# Designing a minibinder against ribonuclease VapC

The target is the bacterial ribonuclease VapC.

Target sequence: MYLIDTSVWIDLFRQRDTGPARMLRVLLDQRLPYGITGVIYQEVLQGANSERDFKHLRNYLGSQRFYHPTDFVRSHAEAAHLYVRCRHQGITVRSTIDCLIARIAIEHKLLLLHNDNDYLHLARIEPQLKLARGLTP

Starting binder sequence: GPTEEELIERAEEYLEEVAREAEEYARARGLGKPDEETIEKFEAQFFILLFALFLGHPRLKEIAREFLKKFRERLQ

Every structure and binding effect described here is a computational prediction, not a measurement.

Mutant 1. Together, Phe47Trp and Ala52Glu greatly weaken predicted binding. Both positions lie on binder helix 2, where Phe47 only grazes target His56 and Ala52 rests against target Arg25. Glutamate might seem a natural partner for arginine, but the mutant cannot be placed reliably on the target. Either larger side chain could be responsible, and the starting sequence remains the working design.

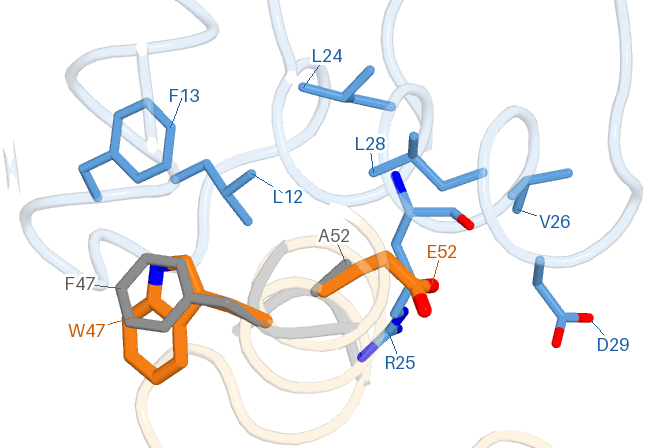
Ala52Glu and Phe47Trp laid onto the earlier design's pose, with old side chains gray, new ones orange, and target residues, including Phe13, Arg25 and Leu28, blue. These views use one predicted model apiece and draw its polar contacts as dashes; some don't hold up in repeat predictions, and the text doesn't count them.

Mutant 2. With Leu60Gln, predicted binding to the target is impaired. Leu60, on binder helix 3, lies against target Gln15, whereas the glutamine version yields no dependable model of the complex. A polar amide may substitute poorly for leucine's hydrophobic packing, either at the interface or within the binder. Leucine stays.

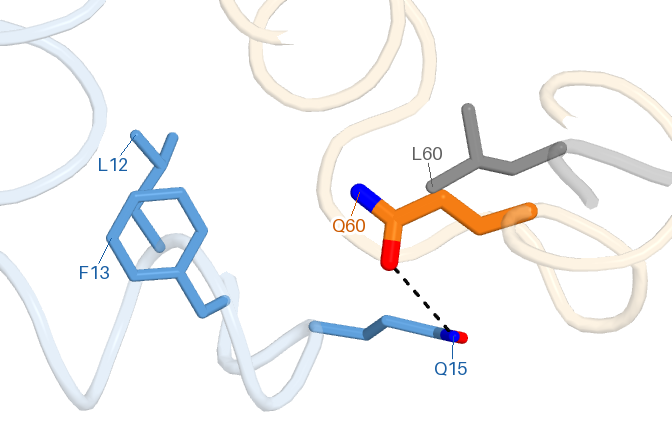
Leu60Gln beside target Leu12, Phe13 and Gln15.

Mutant 3. The binder with Gln45Lys and Phe51Asn is predicted to outbind the working design. On helix 2, Lys45 keeps glutamine's contact with target Tyr60, although it brings a positive charge near target Arg31. Asn51 still touches target Phe13 but lacks the earlier backbone hydrogen bond to target Gln15. Binder Glu43 and Phe47 gain packing against target His56 and Asp53, respectively, while binder Leu60 leaves Gln15. The helix may be settling more favorably, but this pair alone cannot tell us which mutation helps. Both are carried forward.

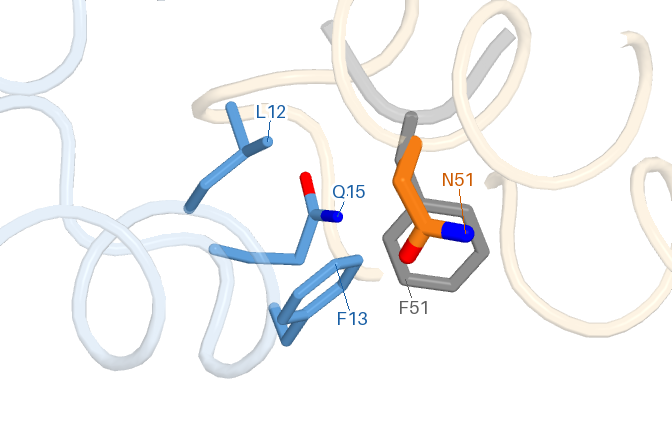
Phe51Asn with target Leu12, Phe13 and Gln15.

Mutant 4. The verdict on Tyr14Trp with Phe47His is much worse predicted binding. On helix 1, Trp14 merely leans on target Asp29, to which tyrosine made a hydrogen bond. His47 hydrogen-bonds to target His56 but gives up phenylalanine's packing against target Asp53 and Leu57, and binder Ala44 loses target Tyr60. The new polar contact apparently cannot repay these losses. Neither mutation is kept.

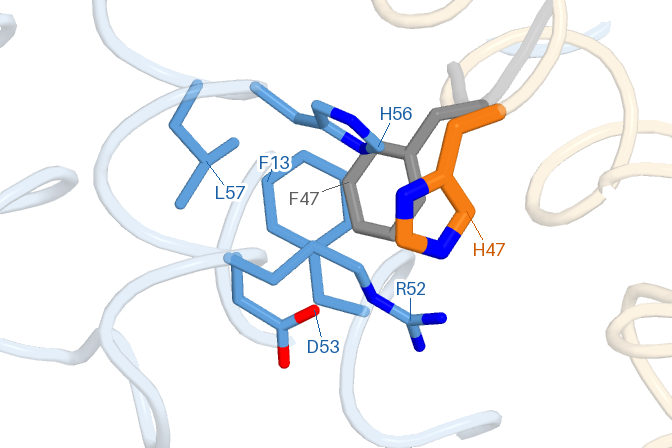
Phe47His among target Phe13, Arg52, Asp53, His56 and Leu57.

Mutant 5. With Gly56Ile, modelled binding suffers. Gly56, in the loop after binder helix 2, makes a backbone hydrogen bond to target Gln15. Isoleucine holds no lasting target contact, although binder Pro58 now reaches Gln15. Glycine allows backbone angles that a branched residue resists, so the loop may be losing a useful shape. Glycine is retained.

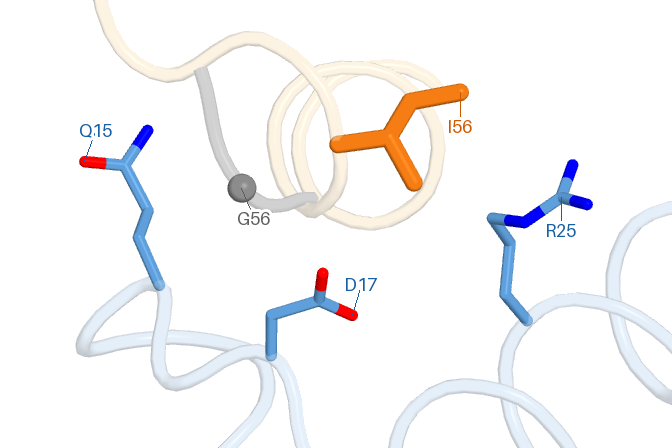
Gly56Ile near target Gln15, Asp17 and Arg25.

Mutant 6. Phe54Ala leaves predicted binding about as it is. This position, at the end of helix 2, only brushes target Gln15 with either side chain, which suggests the ring adds little. The salt bridge from binder Arg10 to target Asp29 and the backbone hydrogen bond from binder Gly56 to Gln15 both disappear without evident cost. The working design is unchanged.

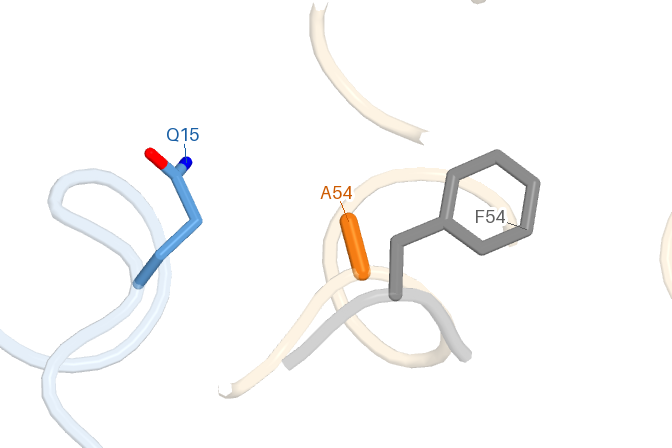
Phe54Ala next to target Gln15.

Mutant 7. Under Ile48Val, computed binding to the target is improved. Both side chains sit on helix 2 and nestle against target Phe13, Leu28 and Tyr60, so the contacts alone do not explain the gain. Valine is one carbon smaller and may fit this hydrophobic patch with less strain. Val48 joins the working design.

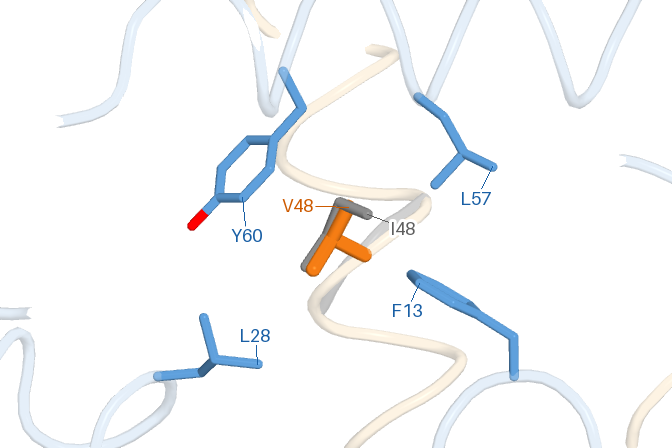
Ile48Val among target Phe13, Leu28, Leu57 and Tyr60.

Mutant 8. The binder with Glu21Tyr and Leu55Trp is predicted to fall far short of the working design. Glu21, on helix 1, forms a salt bridge with target Arg31, while the loop residue Leu55 tucks among target Leu12, Gln15, Asp17, Ala21 and Arg22. The mutant has no trustworthy bound arrangement. Lost charge pairing, crowding by tryptophan, or both could explain this, and the pair is discarded.

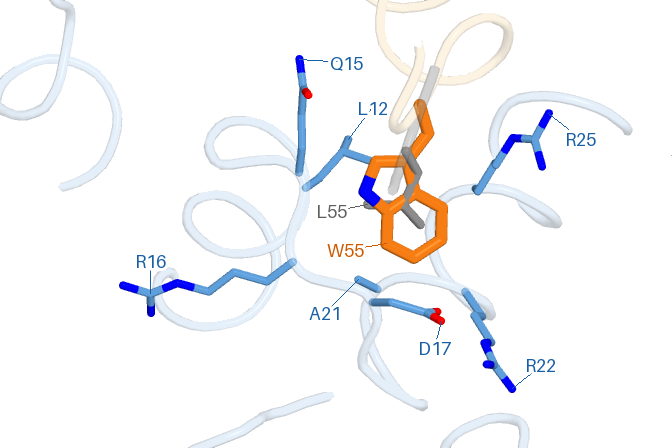
Leu55Trp with target residues including Leu12, Gln15, Asp17, Ala21 and Arg22.

Mutant 9. For Val48Phe, the verdict is sharply worsened predicted binding. The ring keeps valine's partners and also reaches target Trp9, Leu57 and Leu61. However, binder Phe47 loses target Asp53 and Leu57, and binder Ala52 trades target Leu12 for Leu28. A large side chain can touch more of the target while unseating its neighbors, which seems to happen here. Valine stays.

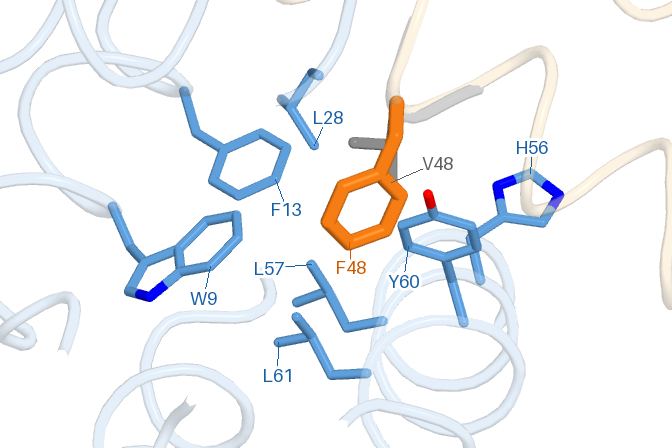
Val48Phe with target residues including Trp9, Phe13, Leu57, Tyr60 and Leu61.

Mutant 10. As for Val48Tyr, predicted binding suffers badly. Where valine fits against target Phe13, Leu28 and Tyr60, tyrosine gives no convincing complex and is rejected. Valine thus beats isoleucine, and both aromatic replacements fall far behind valine, pointing to a size limit at this position. Burying tyrosine's hydroxyl could be a further burden.

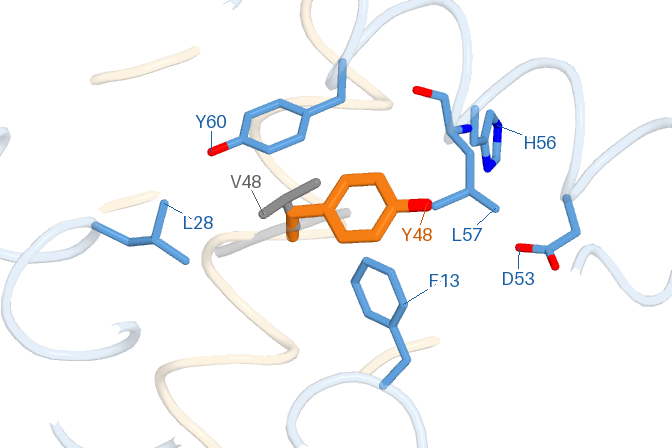
Val48Tyr with target residues including Phe13, Leu28 and Tyr60.

Mutant 11. What Leu49Asn does to predicted binding is weaken it. Leu49, on helix 2, makes a hydrophobic contact with target Leu28, whereas asparagine only skims Leu28 and nearby Tyr60. Binder Arg10 and Tyr14 also lose their links to target Asp29. A small polar amide is probably a poor cover for this greasy surface, and the working design keeps leucine.

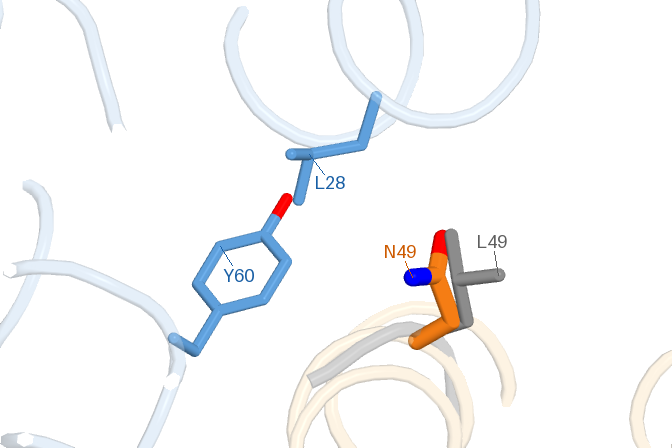
Leu49Asn beside target Leu28 and Tyr60.

Mutant 12. With Tyr14Gln, modelled binding to the target is roughly preserved. Tyrosine's hydrogen bond to target Asp29 goes, glutamine finds no stable partner, and binder Arg10 loses its salt bridge too. Meanwhile, binder Asn51 gains a hydrogen bond to target Gln15, and binder Pro58 settles against that residue. Either these gains compensate or the Asp29 links matter little, which would favor lost packing as the explanation for mutant 11. The mutation is not adopted.

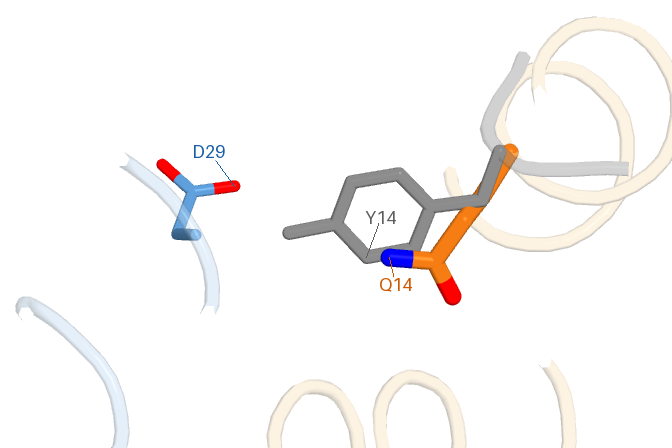
Tyr14Gln near target Asp29.

Mutant 13. The binder with Asn51Phe is predicted to underperform the working design. In the current background, either residue touches target Phe13 and makes a backbone hydrogen bond to target Gln15. The restored ring adds packing against Gln15, as does binder Leu60, but binder Glu43 loses target His56, and binder Phe47 loses target Asp53 and Leu57. This reversal separates out one half of mutant 3 and suggests that the smaller Asn51 helps by letting helix 2 seat more closely around position 47. Asparagine remains.

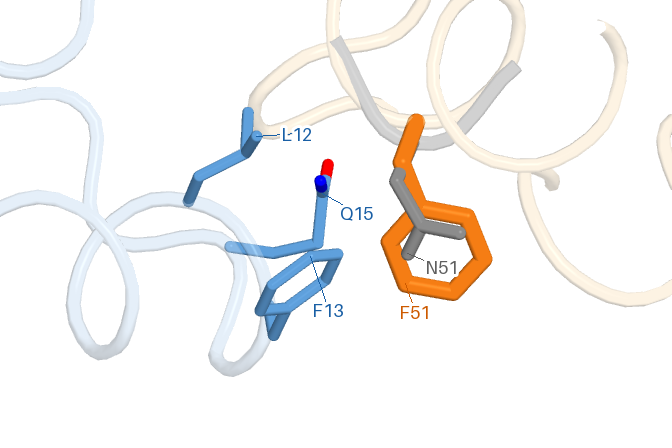
Asn51Phe with target Leu12, Phe13 and Gln15.

Mutant 14. The verdict on Phe47Met with Leu49Trp is worse computed binding. Met47 retains target His56 but not Asp53 or Leu57. Trp49 keeps target Leu28 and extends to target Arg31, which loses its salt bridge to binder Glu21. Binder Glu43 and Ala44 also slip off target His56 and Asn59, respectively. Removing one ring and adding another could each disturb the fit, and neither mutation goes forward.

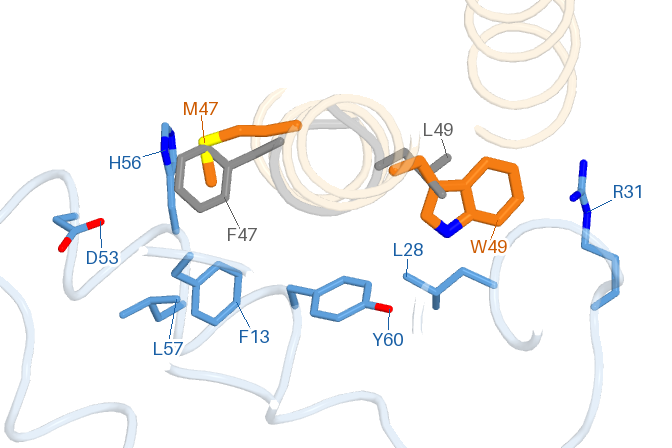
Phe47Met and Leu49Trp with target residues including Leu28, Arg31, Asp53, His56 and Leu57.

Mutant 15. In the case of Ala44Leu, predicted binding suffers severely. Ala44, on helix 2, sets its methyl group against target His56, Asn59 and Tyr60. With leucine, no reliable docking emerges. Alanine suits places where two helices approach closely, and a longer side chain probably wedges them apart. Alanine is kept.

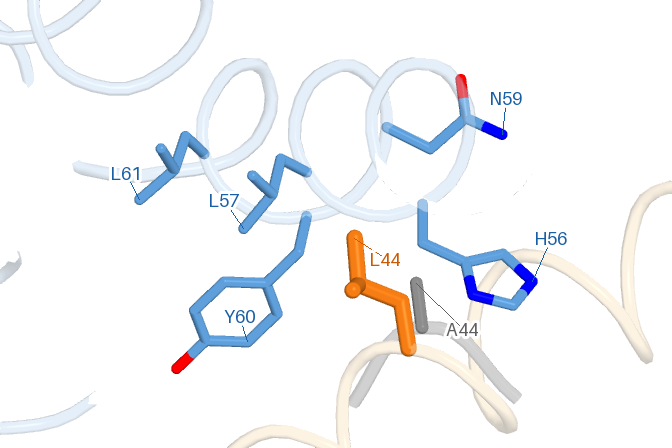
Ala44Leu among target His56, Leu57, Asn59, Tyr60 and Leu61.

Mutant 16. Arg10Lys leaves expected binding essentially where it is. Lysine preserves the positive charge on helix 1, but arginine's salt bridge to target Asp29 dwindles to a glancing contact. As in mutants 6 and 12, that bridge seems dispensable, perhaps because water competes well for charged groups. With no gain, the working design keeps arginine.

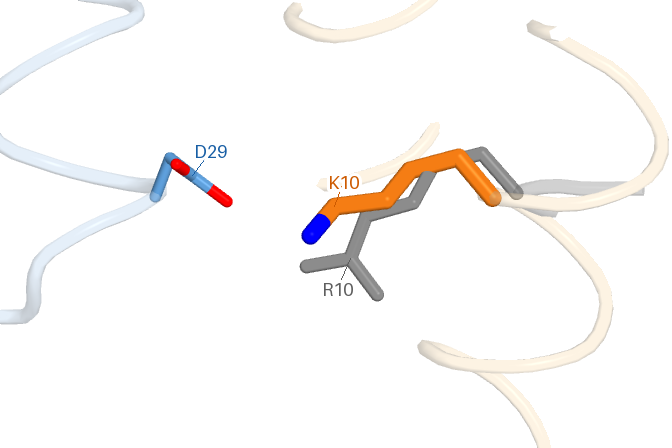
Arg10Lys next to target Asp29.

Mutant 17. Under Phe47Trp and Ala52Gln, predicted binding to the target is greatly impaired. In the working design, Phe47 lies against target Asp53, His56 and Leu57, and Ala52 against target Leu12 and Arg25. The mutant cannot be positioned with confidence and is dropped. As in mutant 1, both side chains grow at once, so either might be causing a clash.

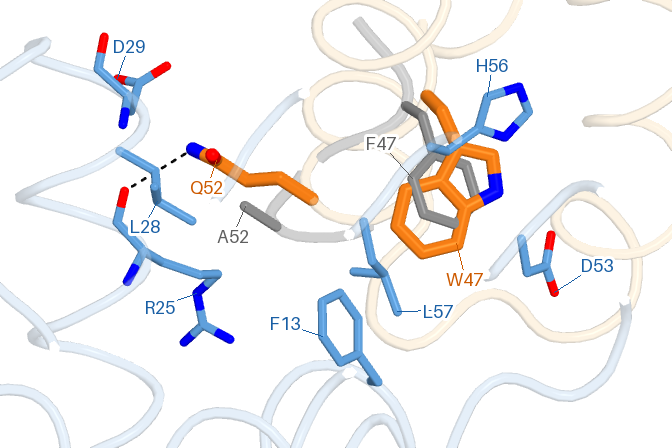
Phe47Trp and Ala52Gln with target residues including Phe13, Arg25, Asp53, His56 and Leu57.

Mutant 18. The binder with Phe47Trp alone is predicted to outbind the working design. Tryptophan keeps phenylalanine's contacts with target Asp53, His56 and Leu57 and adds target Phe13, while binder Leu60 regains target Gln15. The broader ring plausibly fills space that phenylalanine leaves open, and it is adopted. Mutant 17 differs only by Ala52Gln, which therefore accounts for that loss. By analogy, Ala52Glu is the likely culprit in mutant 1, although the background differs there.

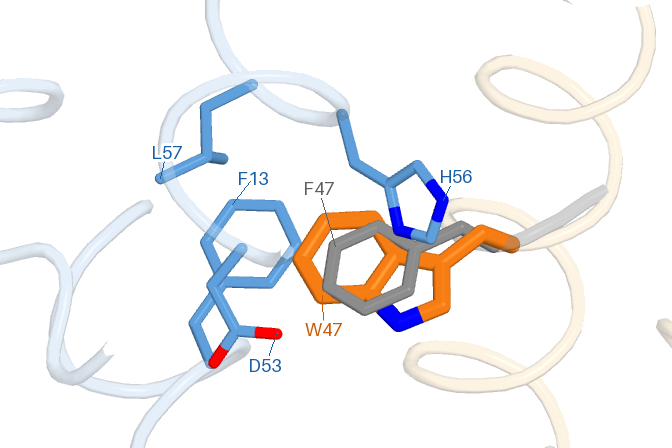
Phe47Trp among target Phe13, Asp53, His56 and Leu57.

The best design overall is mutant 18, which carries Gln45Lys, Phe47Trp, Ile48Val and Phe51Asn. Its predicted binding is far better than that of the starting binder, and its interface is modelled with confidence.

Final binder sequence: GPTEEELIERAEEYLEEVAREAEEYARARGLGKPDEETIEKFEAKFWVLLNALFLGHPRLKEIAREFLKKFRERLQ

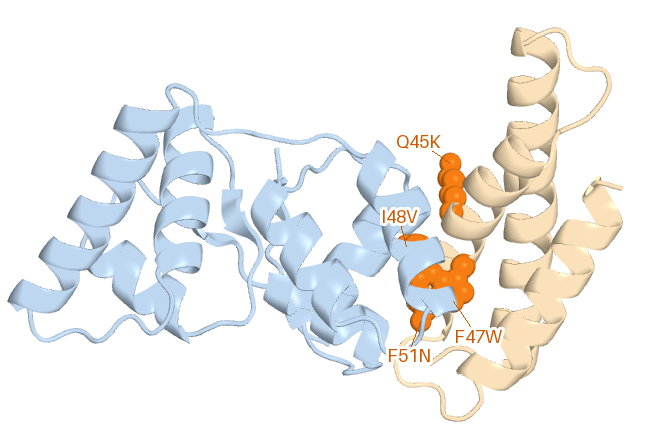
The whole final complex, with the target pale blue, the binder pale orange, and side chains that differ from the start shown as orange spheres.

Against VapC, the predictions favor an interface carried by binder helix 2, with each side chain sized to its site. Position 47 does best with a broad aromatic, tryptophan, spanning target Phe13, Asp53, His56 and Leu57. Next door, position 48 prefers compact, hydrophobic valine against target Phe13, Leu28 and Tyr60, and position 49 favors leucine over polar asparagine. Binder positions 44 and 52 are best left as alanine, and asparagine beats phenylalanine at 51. Binder Lys45 is never tested alone, so its contribution is unknown.

Beyond that helix, the predictions favor keeping binder Gly56 and Leu60 near target Gln15, and probably Leu55 too, although it is changed only as part of a pair. On helix 1, binder Glu17 and Glu21 pair with target Arg31, but their value is not isolated, while the links from binder Arg10 and Tyr14 to target Asp29 appear expendable. The changes to avoid, on these predictions, are added bulk at binder positions 44, 48, 52 and 56, and polar replacements for the leucines at 49 and 60.